Student: Which surface of the target does this binder cover? The target is a toxin of the PemK/MazF family from a bacterial type II toxin-antitoxin system, and the binder is a 66-residue, three-helix minibinder.
Target sequence: MIDLPFEAICKKGAVLLWKDYRFFDGEEKDKFIVILSKDNSLDPVLLILTTSQIDNYKRIQRLYLETFTIKKDEYNWFNKDTLLDFSKIAEHKKEELSAAFNAGKLKYCGGLKNNHLKEIDDIVYKSQIIEEYKIERIV
Starting binder sequence: NAAYYDDDDEELERRFRKAWNSLSAAQQYRVIQRVLQRMAEGGLNPDALELAALFLEVIAEEKAAA

A model of the two together, with the target as the first chain:
């Protein structure tokens, strides 16, 4: 596991493994995240927590409308179909990400392919549910 | 099958850490900026090993310019 400089890995399209991510209810899980912010000098950082629990999304049309699914085996780090839900763009202070990184809890996996980044940009640009200030930070 | 992190991957990590730690803070800042610039200009989306290799290339250039 190569521990690369934080400023080089915290960029738009970066996929990171956040070990022991703490949810609001206090539960901790390892989560793959995708950085969405186009300008890495700005705070907070906009990102998505990905999920492999996609069956509920497929069954409920309105939850599926603004999602993007990466099929398993398209990247070396995803071993299941992985969904990005654009109704749930998280905001995290750069200080929080940096602290997780310095604790060895934030690991760089790689950058999303350009065709996937274009799909993401199209979804965000056309969104009916994402706040305008977030759209401006992503596209 | 451990082909993903073989002896070459461990050697790359060791080379990166040694080279990185040999730089001053000012040099580290310049290397980061140059790596970011190359990724942006080239439209690059490297994985961890590719990014480490890019860092090593830029570090070598930084040392050669000194």
């Amino acid at each position: 596991m190569i521990d690369l400089p934080f400023e080089a890995i915290c960029k738009k399209g970066a996929v990171l493994l956040w070990k022991d991510y703490r949810f609001f209810d206090g539960e901790e899980k390892d989560k793959f995240i995708v950085i969405l912010s186009k300008d890495n000098s700005l705070d907070p950082v906009l990102l998505i927590l990905t999920t492999s629990q996609i069956d509920n999304y497929k069954r409920i049309q309105r939850l599926y409308l603004e999602t993007f699914t990466i099929k398993k085996d398209e990247y070396n780090w995803f071993n299941k179909d992985t969904l990005l839900d654009f109704s749930k763009i998280a905001e995290h202070k750069k200080e929080e990400l940096s602290a997780a990184f310095n604790a060895g809890k934030l690991k760089y996996c790689g950058g999303l392919k350009n065709n996937h980044l274009k799909e993401i940009d199209d979804i965000v640009y056309k969104s009916q549910i994402i706040e305008e200030y977030k759209i401006e930070r992503i596209v | 099958n451990a082909a993903y992190y073989d002896d070459d991957d461990e050697e790359l990590e060791r080379r990166f850490r040694k080279a990185w730690n040999s730089l001053s803070a000012a040099q580290q800042y310049r290397v980061i900026q140059r790596v970011l610039q190359r990724m942006a200009e080239g439209g690059l989306n490297p994985d961890a090993l590719e990014l480490a290799a890019l860092f090593l290339e830029v570090i070598a250039e930084e040392k050669a310019a000194a």

Tutor: It covers two neighboring patches. One is the target's N-terminal stretch: Ile2, Leu4 and Pro5 in a loop, then Glu7 and Ala8 in a helix. The binder meets it with Glu13, Phe16 and Trp20 on helix 1, Ile32 on helix 2, and Leu49, Leu51, Ala52 and Phe55 on helix 3. The other runs from the target's Tyr108 to Asn114, where the binder's loop residues Gly43, Asn45 and Pro46 sit, with Met39 nearby on the target's Lys11. Every structure and every outcome we discuss is computed, and none has been measured.

Student: Start with helix 1. What if a variant carries glutamate 13 to isoleucine and phenylalanine 16 to methionine?

Tutor: That variant is a poorer predicted binder than the start, so neither replacement is kept. In the start, Glu13 lies against the target's Ile2, and Phe16 covers Leu4 and Pro5. The model cannot place the variant with confidence, so its new contacts are unknown. Losing the aromatic ring over Leu4 and Pro5 may contribute, but the two replacements came together and can't be separated.

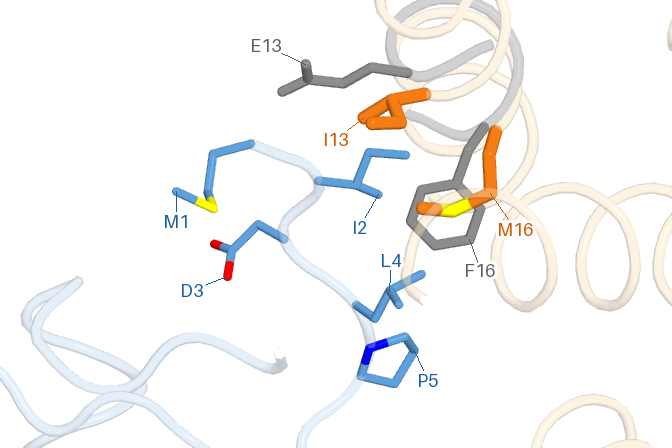
Phenylalanine 16 to methionine and glutamate 13 to isoleucine, laid onto the earlier design's pose, near the target's Met1, Ile2, Asp3, Leu4 and Pro5; the old side chains are gray, the new ones orange and the target blue. Throughout, dashed lines are the polar contacts of just the one model drawn; the description keeps to bonds found in a majority of the models.

Student: Now glutamate 13 to asparagine, paired with phenylalanine 55 to methionine on helix 3?

Tutor: The calculation favors this pair by a wide margin, and both replacements go into the running best. Asn13 still touches the target's Ile2, and its side chain now hydrogen-bonds to the backbone of Met1 and Asp3. Met55 keeps Phe55's contacts with Pro5 and Ala8. Nearby, the binder's Arg17 gains contact with Asp3, while Pro46 loses a backbone hydrogen bond to Gly111. A likely factor is that asparagine is polar without glutamate's negative charge, which would sit poorly near Asp3. How much Met55 adds is unknown.

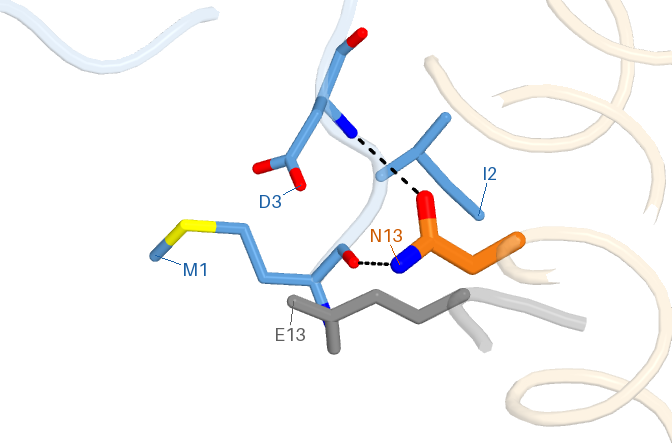
Glutamate 13 to asparagine, beside the target's Met1, Ile2 and Asp3.

Student: Next, aspartate 9 to glutamate on helix 1, with alanine 48 to proline at the start of helix 3?

Tutor: This variant ranks higher than the running best, by a clear but not a large step, and both replacements are carried forward. Asp9 had only a marginal contact with the target's Ile2. Glu9 has a longer side chain, which rests on Ile2 and hydrogen-bonds to the backbone of Met1. At position 48, alanine touched Ile2, whereas proline sits against Tyr108 and Cys109. Extra reach at 9 and extra nonpolar surface at 48 could both help, though the shares are unknown.

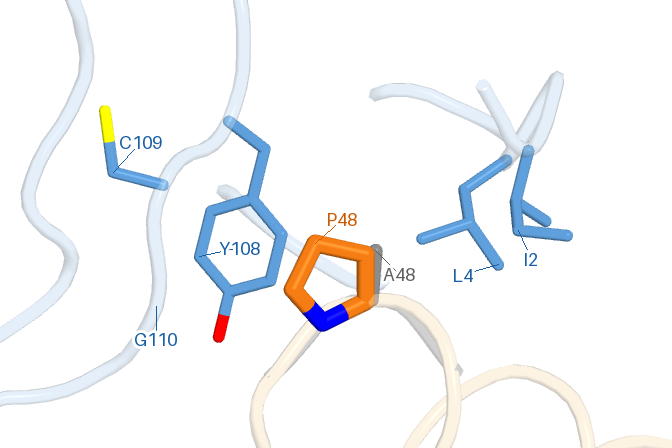
Alanine 48 to proline, with the target's Ile2, Leu4, Tyr108, Cys109 and Gly110.

Student: What about leucine 12 to tyrosine on helix 1, together with methionine 55 to valine?

Tutor: The pair is predicted to impair binding, so the running best stands. Tyr12 keeps Leu12's contact with the target's Ile2 and adds a side-chain hydrogen bond to the backbone of Asp3. But the binder's Arg17 loses both its hydrogen bond and its packing at Asp3, and Val55 keeps Pro5 while losing Ala8. The gain at 12 may be offset by the loss at Arg17, and valine is shorter than methionine.

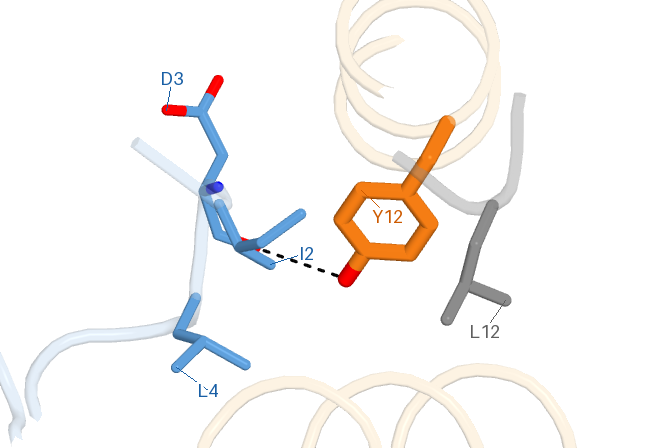
Leucine 12 to tyrosine, near the target's Ile2, Asp3 and Leu4.

Student: Suppose phenylalanine 16 becomes lysine, and aspartate 47, in the loop before helix 3, becomes leucine?

Tutor: That is predicted to be severely damaging, and neither is kept. In the running best, Phe16 covers the target's Asp3, Leu4 and Pro5, while Asp47 only grazes Tyr108, Cys109 and Gly110. No reliable pose comes back for the variant. A charged lysine is probably a bad match for nonpolar Leu4 and Pro5, but the part played by Leu47 is unresolved.

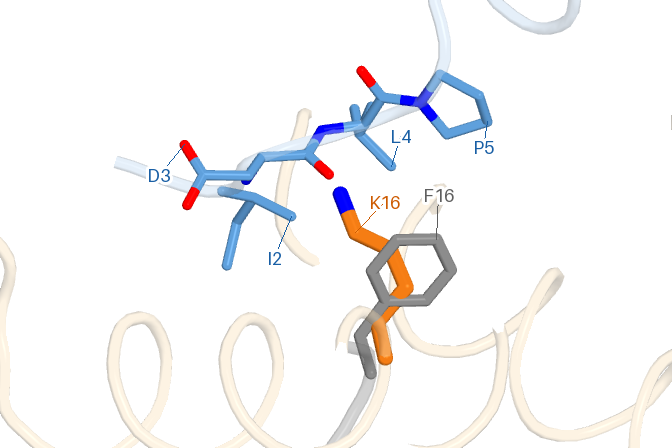
Phenylalanine 16 to lysine, laid onto the earlier design's pose, near the target's Ile2, Asp3, Leu4 and Pro5.

Student: Then a gentler change at that spot, phenylalanine 16 to tyrosine, along with methionine 55 to glutamate?

Tutor: This one also ranks far lower than the running best, which is unchanged. Phe16 and Met55 both lie on the target's Pro5, with Phe16 also reaching Asp3 and Leu4, and Met55 reaching Ala8. The variant's pose is too uncertain to read. Glutamate puts a negative charge where the surroundings are largely nonpolar, a plausible cause. Whether tyrosine's added hydroxyl does harm by itself can't be told.

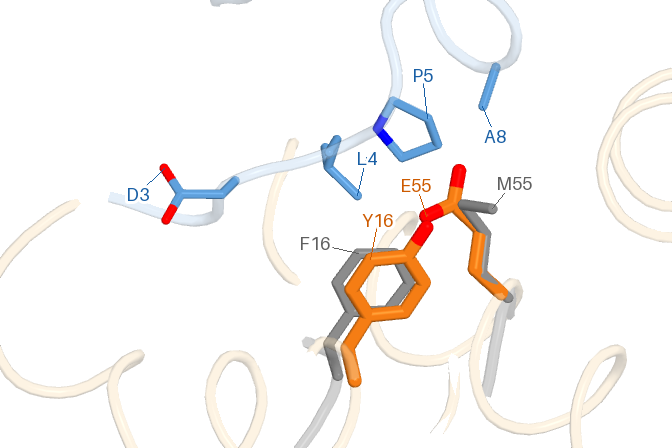
Phenylalanine 16 to tyrosine and methionine 55 to glutamate, laid onto the earlier design's pose, near the target's Asp3, Leu4, Pro5 and Ala8.

Student: How does arginine 17 to phenylalanine fare, combined with asparagine 45 to arginine in the loop between helices 2 and 3?

Tutor: It is strongly disfavored by the calculation, and both are dropped. Arg17 packs against the target's Asp3 and hydrogen-bonds to its backbone. Asn45 sits on Gly111 and Leu112 and hydrogen-bonds to Asn114. The variant has no trustworthy placement. Phenylalanine cannot make a side-chain hydrogen bond as arginine does, and arginine is much bulkier than asparagine, so either replacement might be at fault.

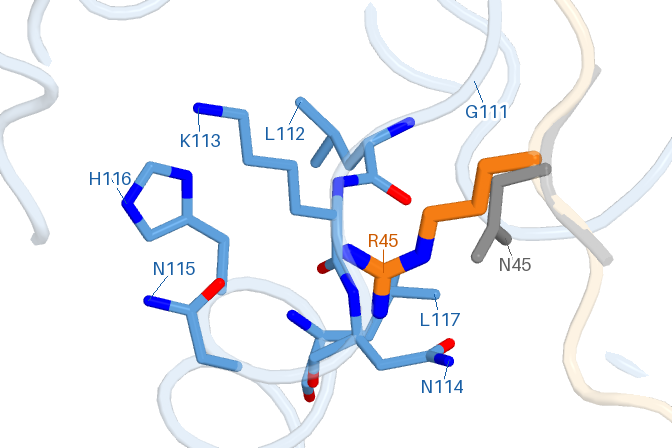
Asparagine 45 to arginine, laid onto the earlier design's pose, near the target's Gly111, Leu112, Lys113, Asn114, Asn115, His116 and Leu117.

Student: And asparagine 45 to isoleucine with aspartate 47 to leucine, two nonpolar side chains in the same loop?

Tutor: The variant is a much poorer predicted binder, so the running best keeps Asn45 and Asp47. Here the new contacts are visible. Ile45 touches the target's Lys11, Gly13 and Gly111, but Leu112 and the hydrogen bond to Asn114 are gone. Leu47 moves onto Trp77. Isoleucine has no polar group to replace that hydrogen bond, which probably matters, though Leu47 may share the blame.

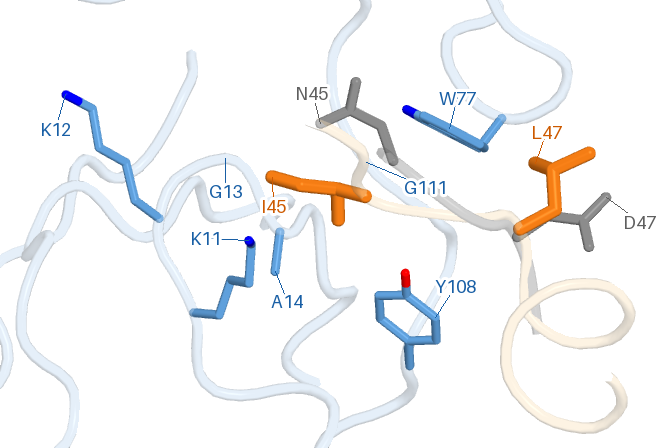
Asparagine 45 to isoleucine and aspartate 47 to leucine, near the target's Lys11, Lys12, Gly13, Ala14, Trp77, Tyr108 and Gly111.

Student: What if both prolines there change, proline 46 to isoleucine and proline 48 to glycine?

Tutor: Predicted binding drops sharply, and both prolines stay. Pro46 makes a hydrogen bond to the target's Tyr108 through its backbone, and Pro48 lies on Tyr108 and Cys109. The variant's contacts can't be read with confidence. Glycine has no side chain to cover that surface, and it is more flexible than proline, so a loosened loop is one possible reason.

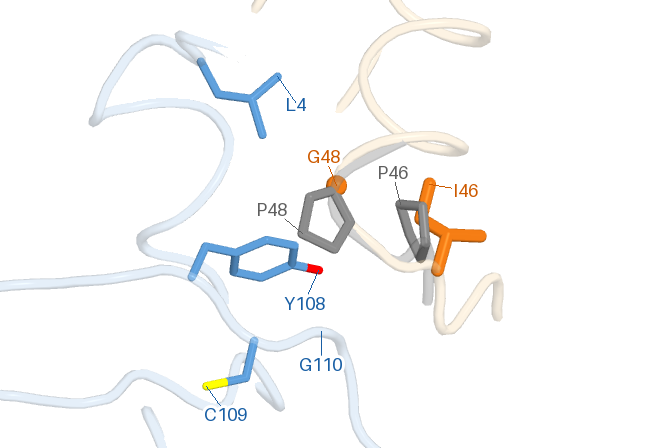
Proline 46 to isoleucine and proline 48 to glycine, near the target's Leu4, Tyr108, Cys109 and Gly110.

Student: Consider methionine 39 to tyrosine, at the end of helix 2, with asparagine 45 to leucine.

Tutor: The calculation places this variant far below the running best, so nothing is carried over. Met39 rests on the target's Lys11, and Asn45 holds Gly111, Leu112 and Asn114. Where the new side chains settle is unclear. Leucine, like isoleucine, cannot hydrogen-bond to Asn114, which fits the result, but the effect of Tyr39 is not isolated.

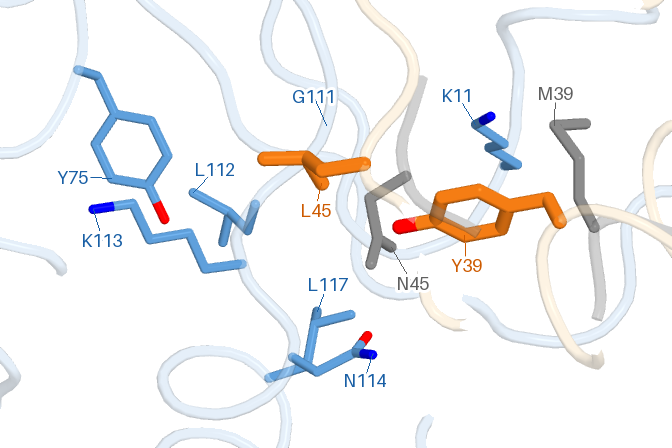
Asparagine 45 to leucine and methionine 39 to tyrosine, near the target's Lys11, Tyr75, Gly111, Leu112, Lys113, Asn114 and Leu117.

Student: Would an aromatic side chain suit that loop? Take asparagine 45 to tryptophan with proline 48 to valine.

Tutor: Together they are predicted to be highly damaging, and the running best does not move. The contacts at stake are Asn45's with the target's Gly111, Leu112 and Asn114, and Pro48's with Tyr108 and Cys109. The variant again lacks a dependable pose. Tryptophan is far larger than asparagine and may not fit, while valine's contribution remains open.

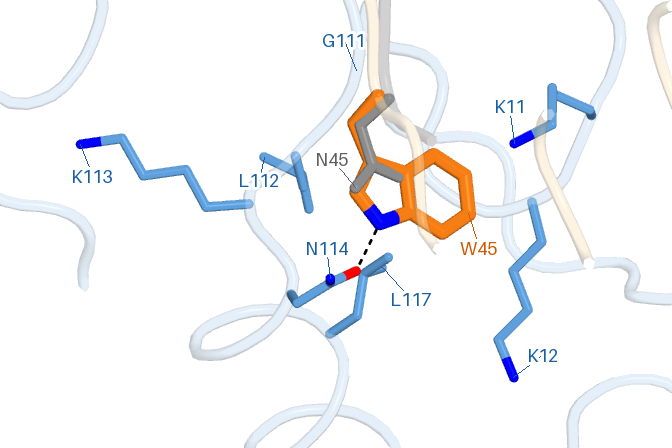
Asparagine 45 to tryptophan, near the target's Lys11, Lys12, Gly111, Leu112, Lys113, Asn114 and Leu117.

Student: Histidine is smaller and polar. How about asparagine 45 to histidine with methionine 39 to leucine?

Tutor: This variant, too, ranks far lower, and both replacements are discarded. Yet Leu39 still covers the target's Lys11. His45 keeps Gly111, Leu112 and the hydrogen bond to Asn114, and even adds contact with Lys113 and a side-chain hydrogen bond to Leu112's backbone. The contacts do not explain the drop, a reminder that more contacts need not mean a better prediction.

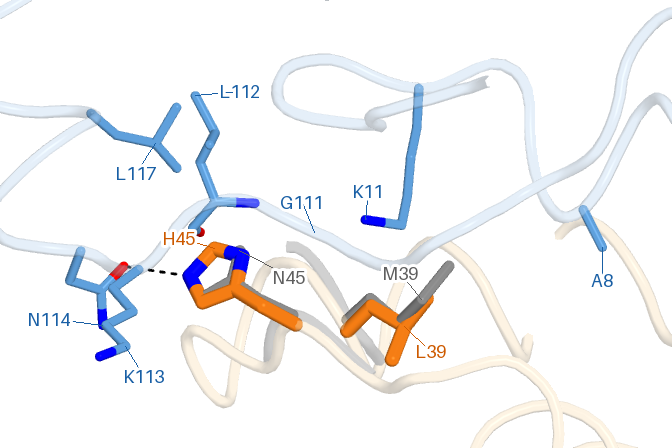
Asparagine 45 to histidine and methionine 39 to leucine, near the target's Ala8, Lys11, Gly111, Leu112, Lys113, Asn114 and Leu117.

Student: Back to the N-terminal patch: phenylalanine 16 to methionine, now with leucine 51 to methionine on helix 3?

Tutor: Binding is predicted to be heavily impaired, so Phe16 and Leu51 remain. Met16 keeps only the target's Leu4, losing Asp3 and Pro5. Met51 holds Leu4 but trades Ala8 for Tyr108. Around them, the binder's Leu12 leaves Ile2, Ile32 leaves Pro5 and Met55 leaves Ala8. The loss of the broad aromatic ring at 16 may explain part of this, but Met51 could also be responsible.

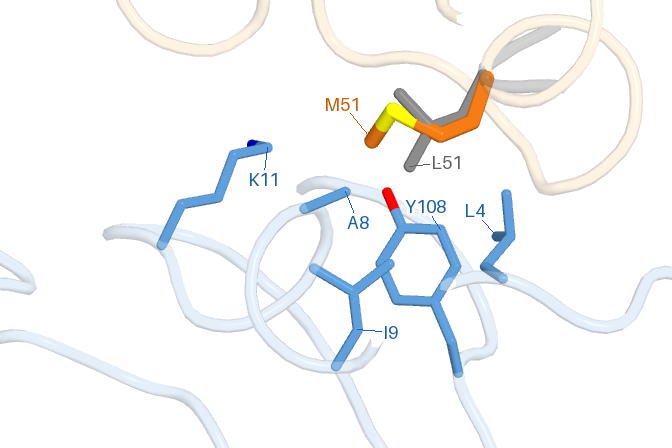
Leucine 51 to methionine, near the target's Leu4, Ala8, Ile9, Lys11 and Tyr108.

Student: What do two tyrosines do, asparagine 13 to tyrosine and isoleucine 32 to tyrosine on helix 2?

Tutor: They make a far poorer predicted binder, and neither is adopted. Asn13 touches the target's Ile2 and Asp3 and hydrogen-bonds to Asp3, including its backbone. Ile32 packs against Pro5, Glu7 and Ala8. No confident arrangement emerges for the variant. Tyrosine is much larger than either residue it replaces, so crowding is a reasonable guess at one or both positions.

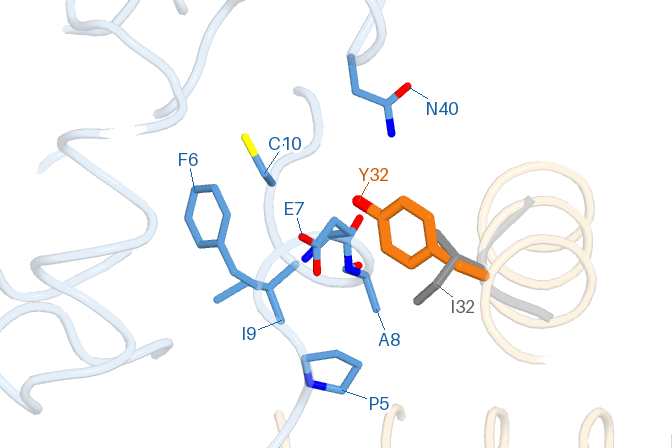
Isoleucine 32 to tyrosine, laid onto the earlier design's pose, near the target's Pro5, Phe6, Glu7, Ala8, Ile9, Cys10 and Asn40.

Student: And leucine 12 to phenylalanine with arginine 17 to glutamine?

Tutor: This pair is predicted to be tolerated: it ranks about level with the running best, which is therefore kept as it was. Phe12 holds the target's Ile2 just as Leu12 does. Gln17 keeps the side-chain hydrogen bond to Asp3's backbone but gives up arginine's packing on Asp3. Retaining a nonpolar residue at 12 and a polar one at 17 probably accounts for the small effect.

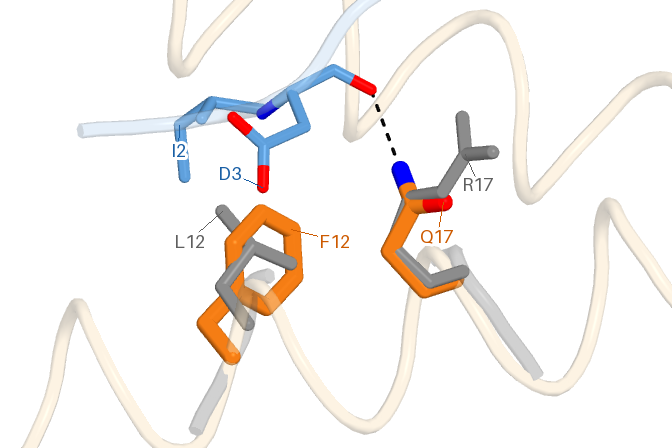
Arginine 17 to glutamine and leucine 12 to phenylalanine, near the target's Ile2 and Asp3.

Student: What about glutamate 9 to valine with proline 46 to arginine?

Tutor: It is disfavored by a large margin, and the running best keeps Glu9 and Pro46. Val9 touches the target's Met1 but loses Ile2 and the hydrogen bond to Met1's backbone, which a nonpolar side chain cannot make. Arg46 keeps its backbone hydrogen bond to Tyr108 and gains one with Gly111's backbone. Meanwhile the binder's Asn45 loses Gly111 and Asn114. Those losses are consistent with the drop, but which replacement causes them is unclear.

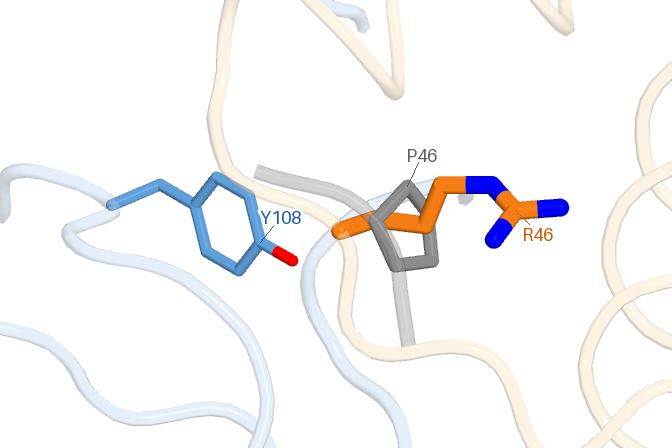
Proline 46 to arginine, near the target's Tyr108.

Student: So which design ends up on top?

Tutor: The running best after the aspartate 9 and alanine 48 replacements is the overall best, and it is predicted to bind far better than the start. It carries four replacements: glutamate 9, asparagine 13, proline 48 and methionine 55.
Final binder sequence: NAAYYDDDEEELNRRFRKAWNSLSAAQQYRVIQRVLQRMAEGGLNPDPLELAALMLEVIAEEKAAA

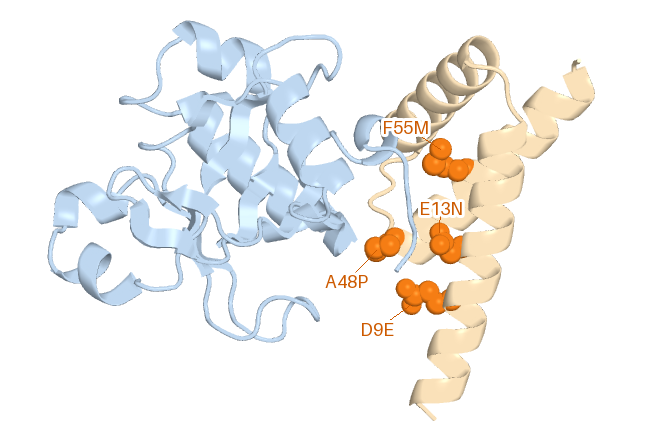
The whole final complex, with the target in pale blue, the binder in pale orange and the side chains that differ from the start as orange spheres.

Student: What, then, does this target want from a binder?

Tutor: Along the target's Met1 to Asp3, the predictions favor polar side chains that hydrogen-bond to the backbone: glutamate at 9, asparagine at 13, and arginine or glutamine at 17. Between them, position 12 wants a nonpolar residue on Ile2, leucine or phenylalanine.

Over Leu4, Pro5 and Ala8, they favor a nonpolar surface: phenylalanine at 16, isoleucine at 32, leucine at 51 and methionine at 55. Methionine, lysine and tyrosine at 16 all appear in variants that rank lower, as do valine and glutamate at 55.

By Tyr108 to Asn114, the safest choice is to keep asparagine at 45 and proline at 46 and 48. Five different residues at 45 all come with large predicted losses, even histidine, which keeps the contacts. Methionine 39, on Lys11, is also best left alone, though its two replacements were each tried alongside a change at 45.

What to avoid is charge over the nonpolar patch, bulk at 45, and the loss of side-chain hydrogen bonds near Met1 and Asp3. Hold all of this with some caution, because every variant changed two residues at once, so no single replacement has been tested alone.